Interviewer: The target is a DUF982 domain-containing protein from an unclassified Mesorhizobium: MTKKSFGRPVPILVGLGFPRHVENIWQAYDVLNEWPSRGPAHKAAFDACRAGLADEVDAETVRAAFEAFARKAGILAHDVAAEIPGRHQSHCGSRRRLKCPAGHVTC

The starting nanobody, numbered sequentially along its chain, is: EVKLVESGGGLVQPGGSLRLSCAASGSTSPFLFMGWYRQTPGKQRDLVADITINGDIRYGDSVKGRFTISRDNTKNTVYLQMNSLKPEDTAVYYCYGFLRGGGTYWGQGTQVTVSS

Backbone model:
């Protein structure tokens, strides 16, 4: 059976919070299926996903196409400094602690 | 029981047209994508076309511009309009579809023969 998992996840930054890790062809498929724009990079990645699911190409070929899409879309997490220390906007949780009233964060 | 049933195959002259249909039967979720592969004796199966539930399409290189795939999600049915048919299009055409969770389904195949 042809492997559907990526050797390394593709970390993407969509919406708020920490990167989402795309680990296999099915997860890449779901991202692409829900994506609002259908430009050339999207088409290439989605074609690759279906080819991978049909055993036409291996998972690493699909990963490369998906990563290229994520880069073009500006959501590839390591291009967006997602691992910068101090980028945790909630050191002790939400900003509800401006006066730091006993929250769930150990301040 | 999920079944895919092809129809519309047959004999046609070069330059002619055929329309294939593939209907899914059985109590099932909508297919994420559906399409066709074709196979000639002694050769590997080739992609003809597929289409996602949202209308995203890919074509095999040898059929681009001549074949058109479409889908009716309410009938769980996919169609292939084949125009400008050539002798090299002669093959058994197999419908296929994918369900969420990796399930793959194949039809029995329908013969298309392009000959004078």
């Amino acid at each position: 059976m042809t492997k559907k998992s990526f050797g390394r996840p593709v970390p993407i930054l969509v919406g708020l919070g920490f990167p989402r890790h795309v680990e296999n062809i099915w997860q890449a498929y779901d991202v692409l299926n829900e994506w609002p724009s259908r430009g050339p990079a999207h088409k290439a990645a989605f074609d690759a996903c279906r080819a991978g699911l049909a055993d036409e190409v291996d998972a690493e070929t699909v990963r490369a196409a998906f990563e290229a899409f994520a880069r073009k879309a500006g959501i590839l997490a390591h291009d967006v400094a997602a691992e910068i220390p101090g980028r945790h906007q909630s050191h002790c949780g939400s900003r509800r602690r401006l006066k730091c009233p006993a929250g769930h964060v150990t301040c | 029981e999920v079944k895919l049933v092809e129809s519309g195959g047959g004999l046609v002259q070069p330059g002619g047209s055929l329309r294939l249909s593939c209907a899914a039967s059985g109590s099932t979720s909508p297919f994420l994508f559906m399409g066709w592969y074709r196979q000639t004796p002694g050769k590997q199966r080739d992609l003809v076309a597929d289409i996602t539930i949202n209308g995203d399409i890919r074509y095999g290189d040898s059929v681009k511009g001549r074949f058109t795939i479409s889908r009716d999600n309410t009938k769980n049915t996919v169609y292939l309009q084949m125009n400008s048919l050539k002798p090299e299009d002669t093959a058994v055409y197999y419908c296929y579809g994918f369900l969420r969770g990796g399930g793959t389904y194949w039809g029995q195949g329908t013969q298309v023969t392009v000959s004078s």

Designer: Every structure and binding outcome here is computed, not measured.

Interviewer: True or false: the Phe33Gln/Arg58Asp mutant binds less tightly than the starting design.

Designer: True, far less tightly by prediction, and it has no reliable pose. In the starting design, the binder's Phe33 in CDR1 rests against target Tyr29, Arg50 and Leu53. Its Arg58 in CDR2 lies along target Asp47, Arg50 and Ala51 and forms a salt bridge with target Glu56. Removing the ring and reversing the charge could each hurt.

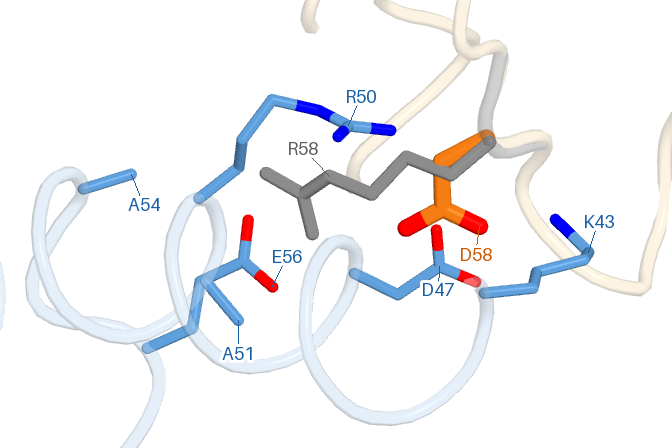
Arg58Asp on the earlier pose, near target Asp47, Arg50 and Glu56, with the old side chain gray, the new one orange and target residues blue. Each close-up shows one of several predicted models, with close polar atoms joined by dashes; the text goes by what most predictions agree on, which may be fewer bonds.

Interviewer: How does Asp56Gln/Phe98Trp affect recognition of the target?

Designer: Predicted recognition suffers badly, and the mutant cannot be placed with confidence. The binder's Asp56 in CDR2 pairs with target Arg38 and touches Phe46, while its Phe98 in CDR3 meets target Leu53 and Ala54. Glutamine gives up the charge and tryptophan adds bulk, but their effects can't be separated.

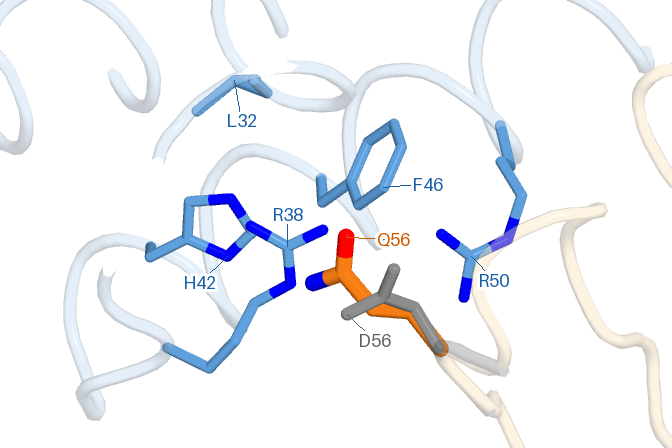
Asp56Gln on the earlier pose, near target Arg38, His42 and Phe46.

Interviewer: Is Phe33Arg/Arg58Gln worth making?

Designer: Probably not; binding is predicted to fall sharply, with no dependable pose. Arginine at binder position 33 would put a positive charge beside target Arg50, and glutamine at 58 cannot keep the salt bridge to target Glu56. Either could be responsible.

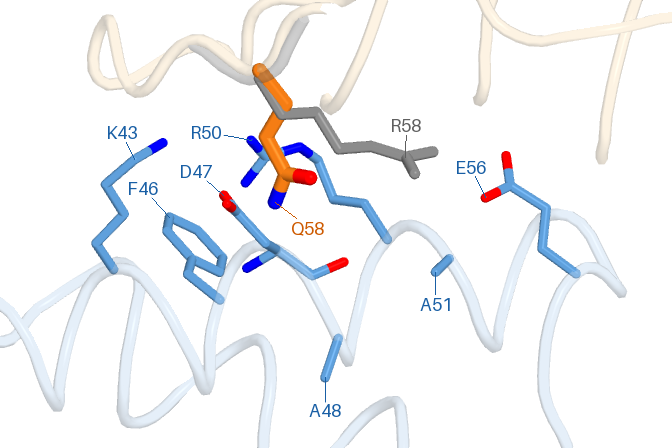
Arg58Gln on the earlier pose, near target Asp47, Arg50 and Glu56.

Interviewer: What is the expected outcome of Thr52Met?

Designer: Binding is likely to be severely impaired, and the mutant's position is uncertain. The binder's Thr52 in CDR2 nestles against target Phe46 and Arg50. I infer that a short side chain fits there and the longer methionine lacks room.

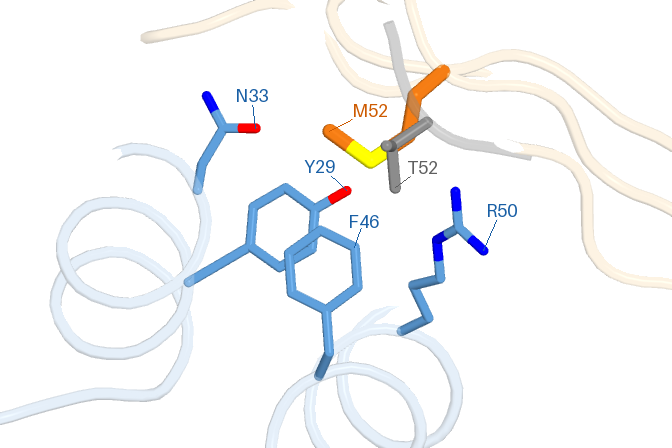
Thr52Met near target Tyr29, Phe46 and Arg50.

Interviewer: Would the Phe33Tyr mutant lose grip on the target?

Designer: Yes, its predicted grip loosens greatly, and no trustworthy pose emerges. Tyrosine adds only a hydroxyl to the ring that sits among target Tyr29, Arg50 and Leu53. That suggests a closely fitted site, with little tolerance for extra length or polarity.

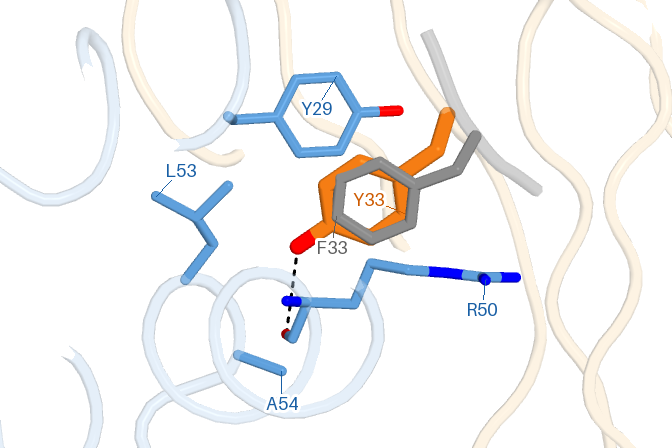
Phe33Tyr near target Tyr29, Arg50 and Leu53.

Interviewer: Would you call Asp56Asn a stronger or weaker binder?

Designer: Much weaker in the prediction, again without a settled pose. Asparagine has nearly the shape of aspartate but no charge, so it cannot form the salt bridge to target Arg38. That pairing probably contributes, though there are no reliable new contacts to compare.

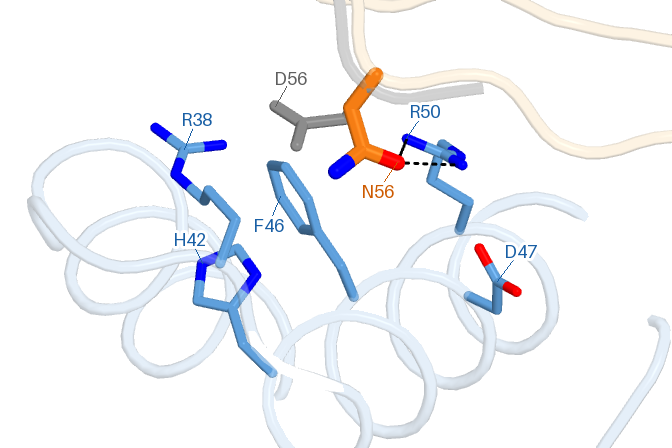
Asp56Asn near target Arg38, His42 and Phe46.

Interviewer: True or false: Gly102Gln binds less tightly than the incumbent, which is still the starting design.

Designer: False; it is predicted to bind more tightly and becomes the incumbent. The binder's Gly102 in CDR3 only grazes target Trp26, and glutamine makes no lasting contact, so the contacts don't explain the gain. Replacing a flexible glycine might steady the loop, but that is conjecture.

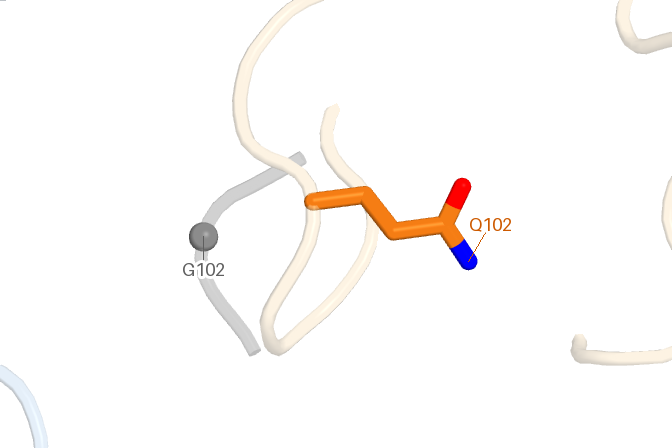
Gly102Gln, with the old binder laid onto the new pose and no target residue close enough to draw.

Interviewer: Help me understand what Thr52Pro/Tyr96Asp does to recognition.

Designer: Modelled recognition suffers, and the binder docks differently. Proline at binder position 52 loses threonine's contacts with target Phe46 and Arg50. At 96 in CDR3, where tyrosine has no regular partner, aspartate forms a salt bridge with target Arg50. That bridge belongs to a different pose, and neither swap can be blamed alone.

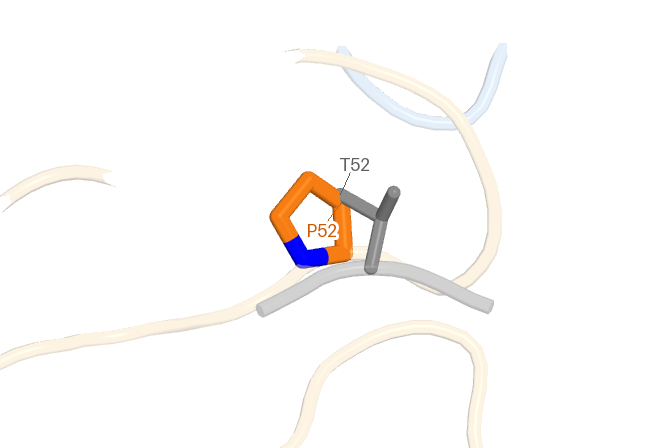
Thr52Pro, with the old binder laid onto the new pose and no target residue close enough to draw.

Interviewer: I'm thinking about Asp50Trp. Worth it?

Designer: Probably not; a large loss of binding is predicted, and the pose becomes unreliable. The binder's Asp50 in CDR2 forms a salt bridge with target Arg50, which binder Phe33, Thr52 and Arg58 also touch. Tryptophan removes the countercharge and presumably crowds that cluster.

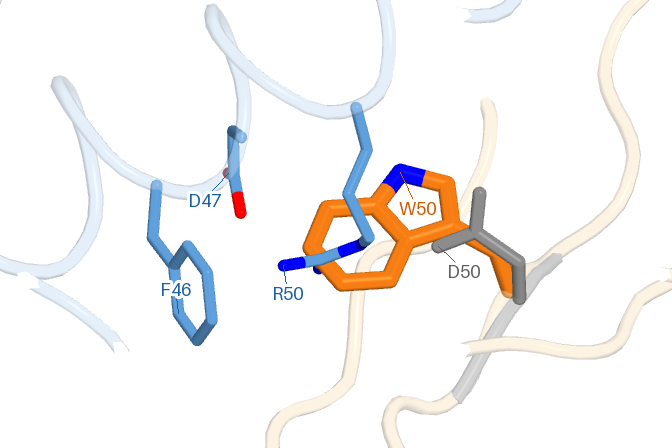
Asp50Trp on the earlier pose, near target Phe46, Asp47 and Arg50.

Interviewer: Give me the expected result of Asp56Glu relative to the incumbent.

Designer: Binding is likely impaired. Glutamate keeps the salt bridge to target Arg38 and the contact with Phe46, but no longer nestles against Arg38. Binder Tyr96 gains contact with target Ala54, while binder Leu32 leaves target Trp26 and binder Ile57 loses its backbone hydrogen bond to target Lys43. The charge is preserved, so the extra length seems to be the trouble.

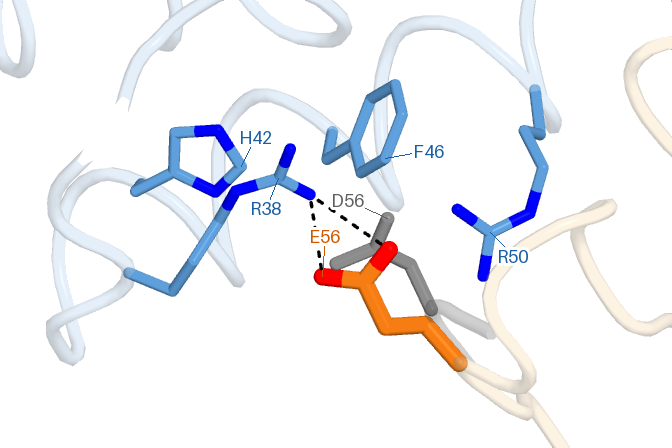
Asp56Glu near target Arg38, His42 and Phe46.

Interviewer: If Phe98Val were made, would the binder lose grip?

Designer: No, its grip is predicted to tighten, and the swap joins Gly102Gln in the incumbent. Just before this swap, the binder's Phe98 touches target Trp26 and Leu53. Valine keeps only Trp26, but binder Thr104 gains a hydrogen bond to the backbone of target Leu53. The smaller hydrophobic side chain may let CDR3 settle closer.

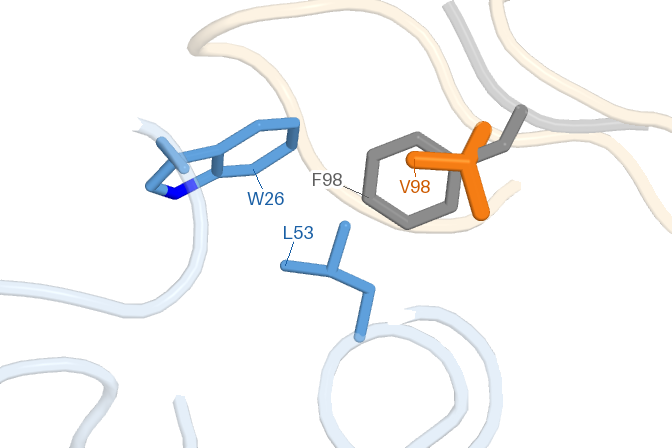
Phe98Val near target Trp26 and Leu53.

Interviewer: Does Asp56Trp make a stronger or weaker binder?

Designer: Weaker, by prediction. Tryptophan lies against target Arg38 and Phe46 and also reaches His42. However, the salt bridge to Arg38 is gone, as is the backbone hydrogen bond from binder Ile57 to target Lys43. Covering more surface apparently fails to repay those polar interactions.

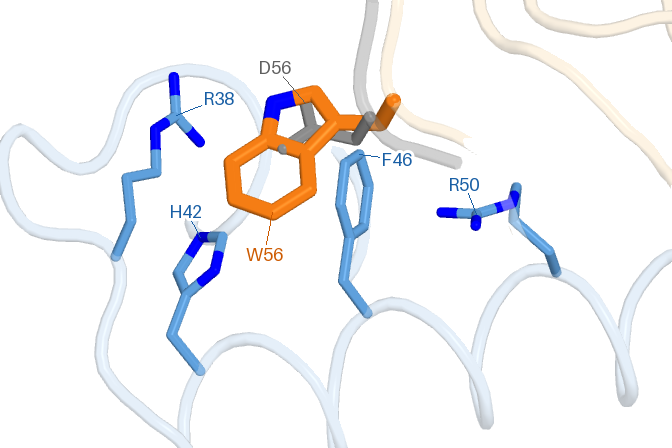
Asp56Trp near target Arg38, His42 and Phe46.

Interviewer: True or false: Asn54Lys/Gly101Tyr binds less tightly than the incumbent.

Designer: False; tighter binding is predicted, and both swaps are carried forward. The binder's Asn54 in CDR2 hydrogen bonds to target Asn33. Lysine lies along that residue, bonds to its backbone and reaches target Glu34 for a salt bridge. In CDR3, Gly101 just brushes target Trp26, whereas tyrosine sets a ring against it. Both changes look chemically favorable, but I can't divide the credit.

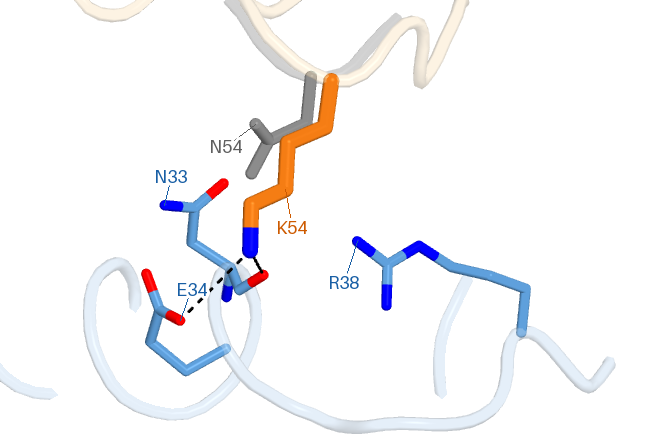
Asn54Lys near target Asn33, Glu34 and Arg38.

Interviewer: What effect does Asp56Pro have on recognition?

Designer: Recognition is expected to suffer. Proline still touches target Arg38 and Phe46, and its backbone gains a hydrogen bond to target Arg50. But the salt bridge to Arg38 disappears, and the binder's framework Tyr37 no longer rests against target Glu56. The lost charge and a more constrained backbone may both matter.

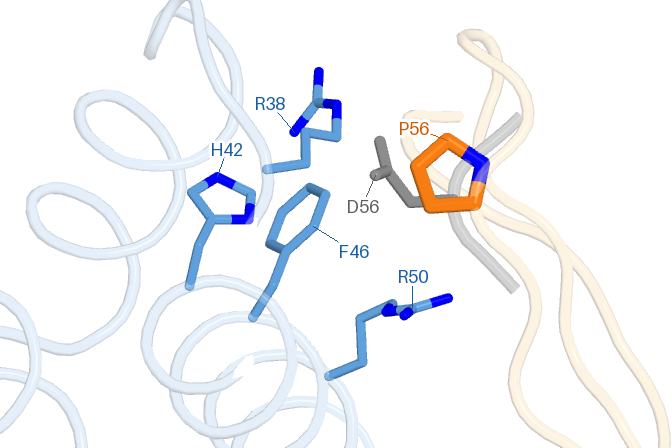
Asp56Pro near target Arg38, Phe46 and Arg50.

Interviewer: And Ser29Glu, is that worth making?

Designer: Not for binding; little change is expected, so the incumbent stays. Neither serine nor glutamate at this CDR1 position holds a contact with the target, so the added charge appears to have no partner.

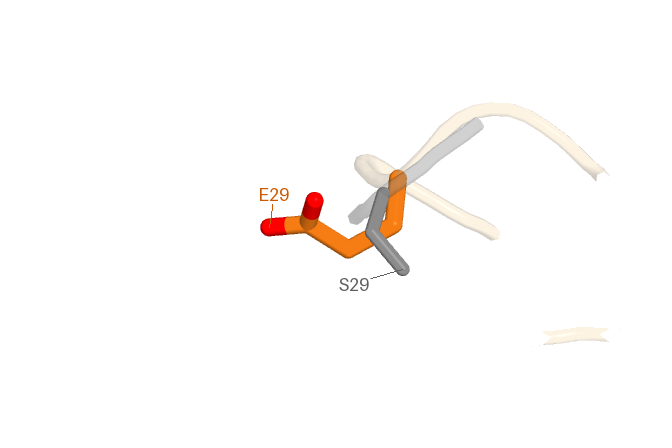
Ser29Glu, with no target residue close enough to draw.

Interviewer: What is the expected outcome of Asp56Glu in the present incumbent, which carries Lys54?

Designer: Likely impaired here too. Glutamate retains the salt bridge to target Arg38 and the Phe46 contact, and adds a backbone hydrogen bond to target Arg50, but again loses the close fit against Arg38. Binder Lys54 no longer lies along target Asn33 and comes near the like charge of Arg38. The side effects differ from before, yet both mutants suggest glutamate is too long.

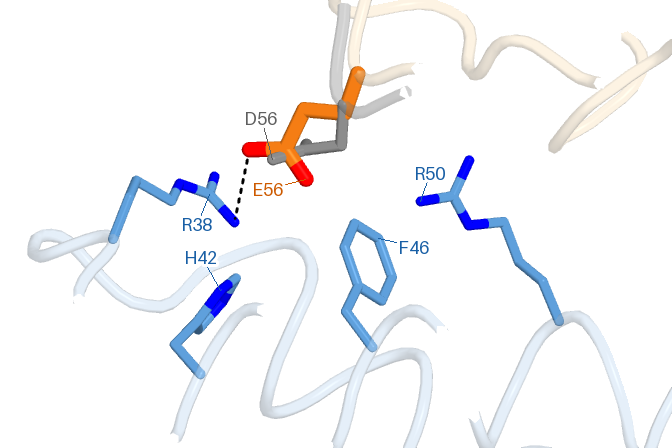
Asp56Glu near target Arg38, Phe46 and Arg50.

Interviewer: Would Phe33Asp loosen the binder's grip?

Designer: Yes, drastically, according to the prediction. Aspartate touches target Arg50 and forms a salt bridge with it, but abandons target Tyr29 and Leu53. Binder Arg45 gains a salt bridge to target Glu56, and the backbones of binder Asp50 and Asp56 bond to target Arg50. Meanwhile, binder Tyr37 and Ile57 lose their hydrogen bonds, and binder Arg58 leaves target Ala51. The new polar contacts seem a poor substitute for the ring.

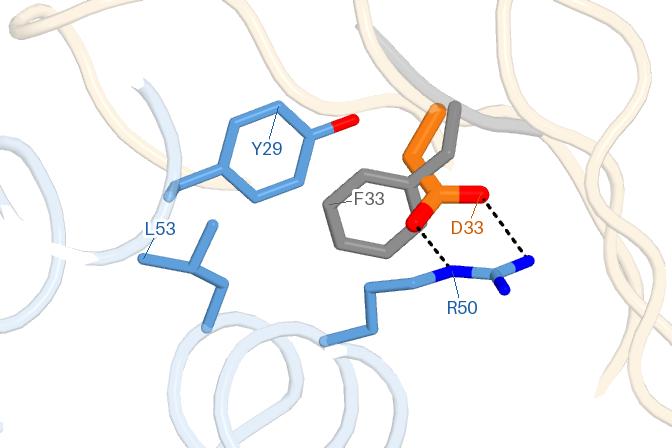
Phe33Asp near target Tyr29, Arg50 and Leu53.

Interviewer: Would you call Phe33Leu stronger or weaker?

Designer: Far weaker, as modelled. Leucine keeps only target Arg50, losing Tyr29 and Leu53. Binder Asp56 gains a backbone hydrogen bond to target Arg50, while binder Ile57 loses its bond to target Lys43. Being hydrophobic appears insufficient: taken with tyrosine and aspartate, this points to a need for phenylalanine's particular size and flat, nonpolar shape.

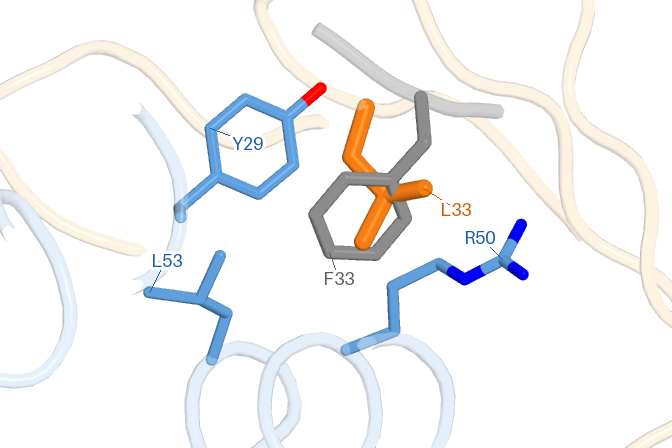
Phe33Leu near target Tyr29, Arg50 and Leu53.

Interviewer: Which design comes out best overall?

Designer: The one carrying Asn54Lys/Phe98Val/Gly101Tyr/Gly102Gln, which has a confidently modelled interface and is predicted to bind far better than the start: EVKLVESGGGLVQPGGSLRLSCAASGSTSPFLFMGWYRQTPGKQRDLVADITIKGDIRYGDSVKGRFTISRDNTKNTVYLQMNSLKPEDTAVYYCYGVLRYQGTYWGQGTQVTVSS

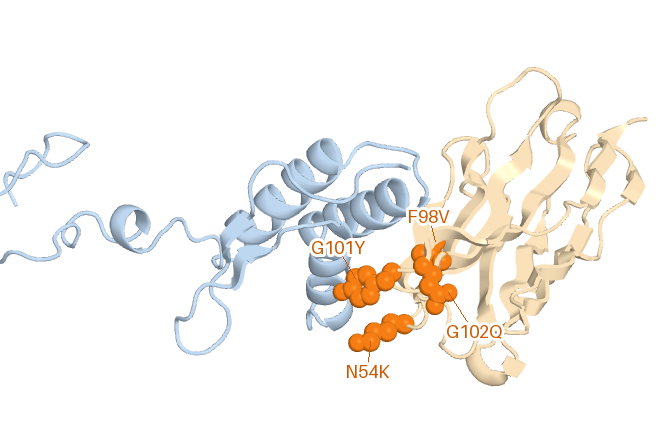
The final complex, with the target pale blue, the binder pale orange and the side chains that differ from the start as orange spheres.

Interviewer: So what does this target want from a binder?

Designer: The predictions favor a close fit around target Arg50, with phenylalanine at binder position 33, aspartate at 50 and a compact threonine at 52. They also favor a short, negative side chain at binder 56, facing target Arg38. Binder Arg58 and Tyr37 hold target Glu56, although Arg58 is only swapped alongside Phe33 and Tyr37 is never swapped. Backbone hydrogen bonds link binder Leu32 and Ile57 to target Tyr29 and Lys43, and binder Arg100 pairs with target Asp30.

The predicted gains lie around that core. They come with a smaller hydrophobic residue at binder 98, glutamine at 102 for reasons that remain unclear, and, as a pair, lysine at 54 reaching target Glu34 and tyrosine at 101 against target Trp26. The predictions argue against replacing the binder's Phe33, adding bulk at its positions 50 or 52, or lengthening or neutralizing its Asp56, even when the swap brings a new contact.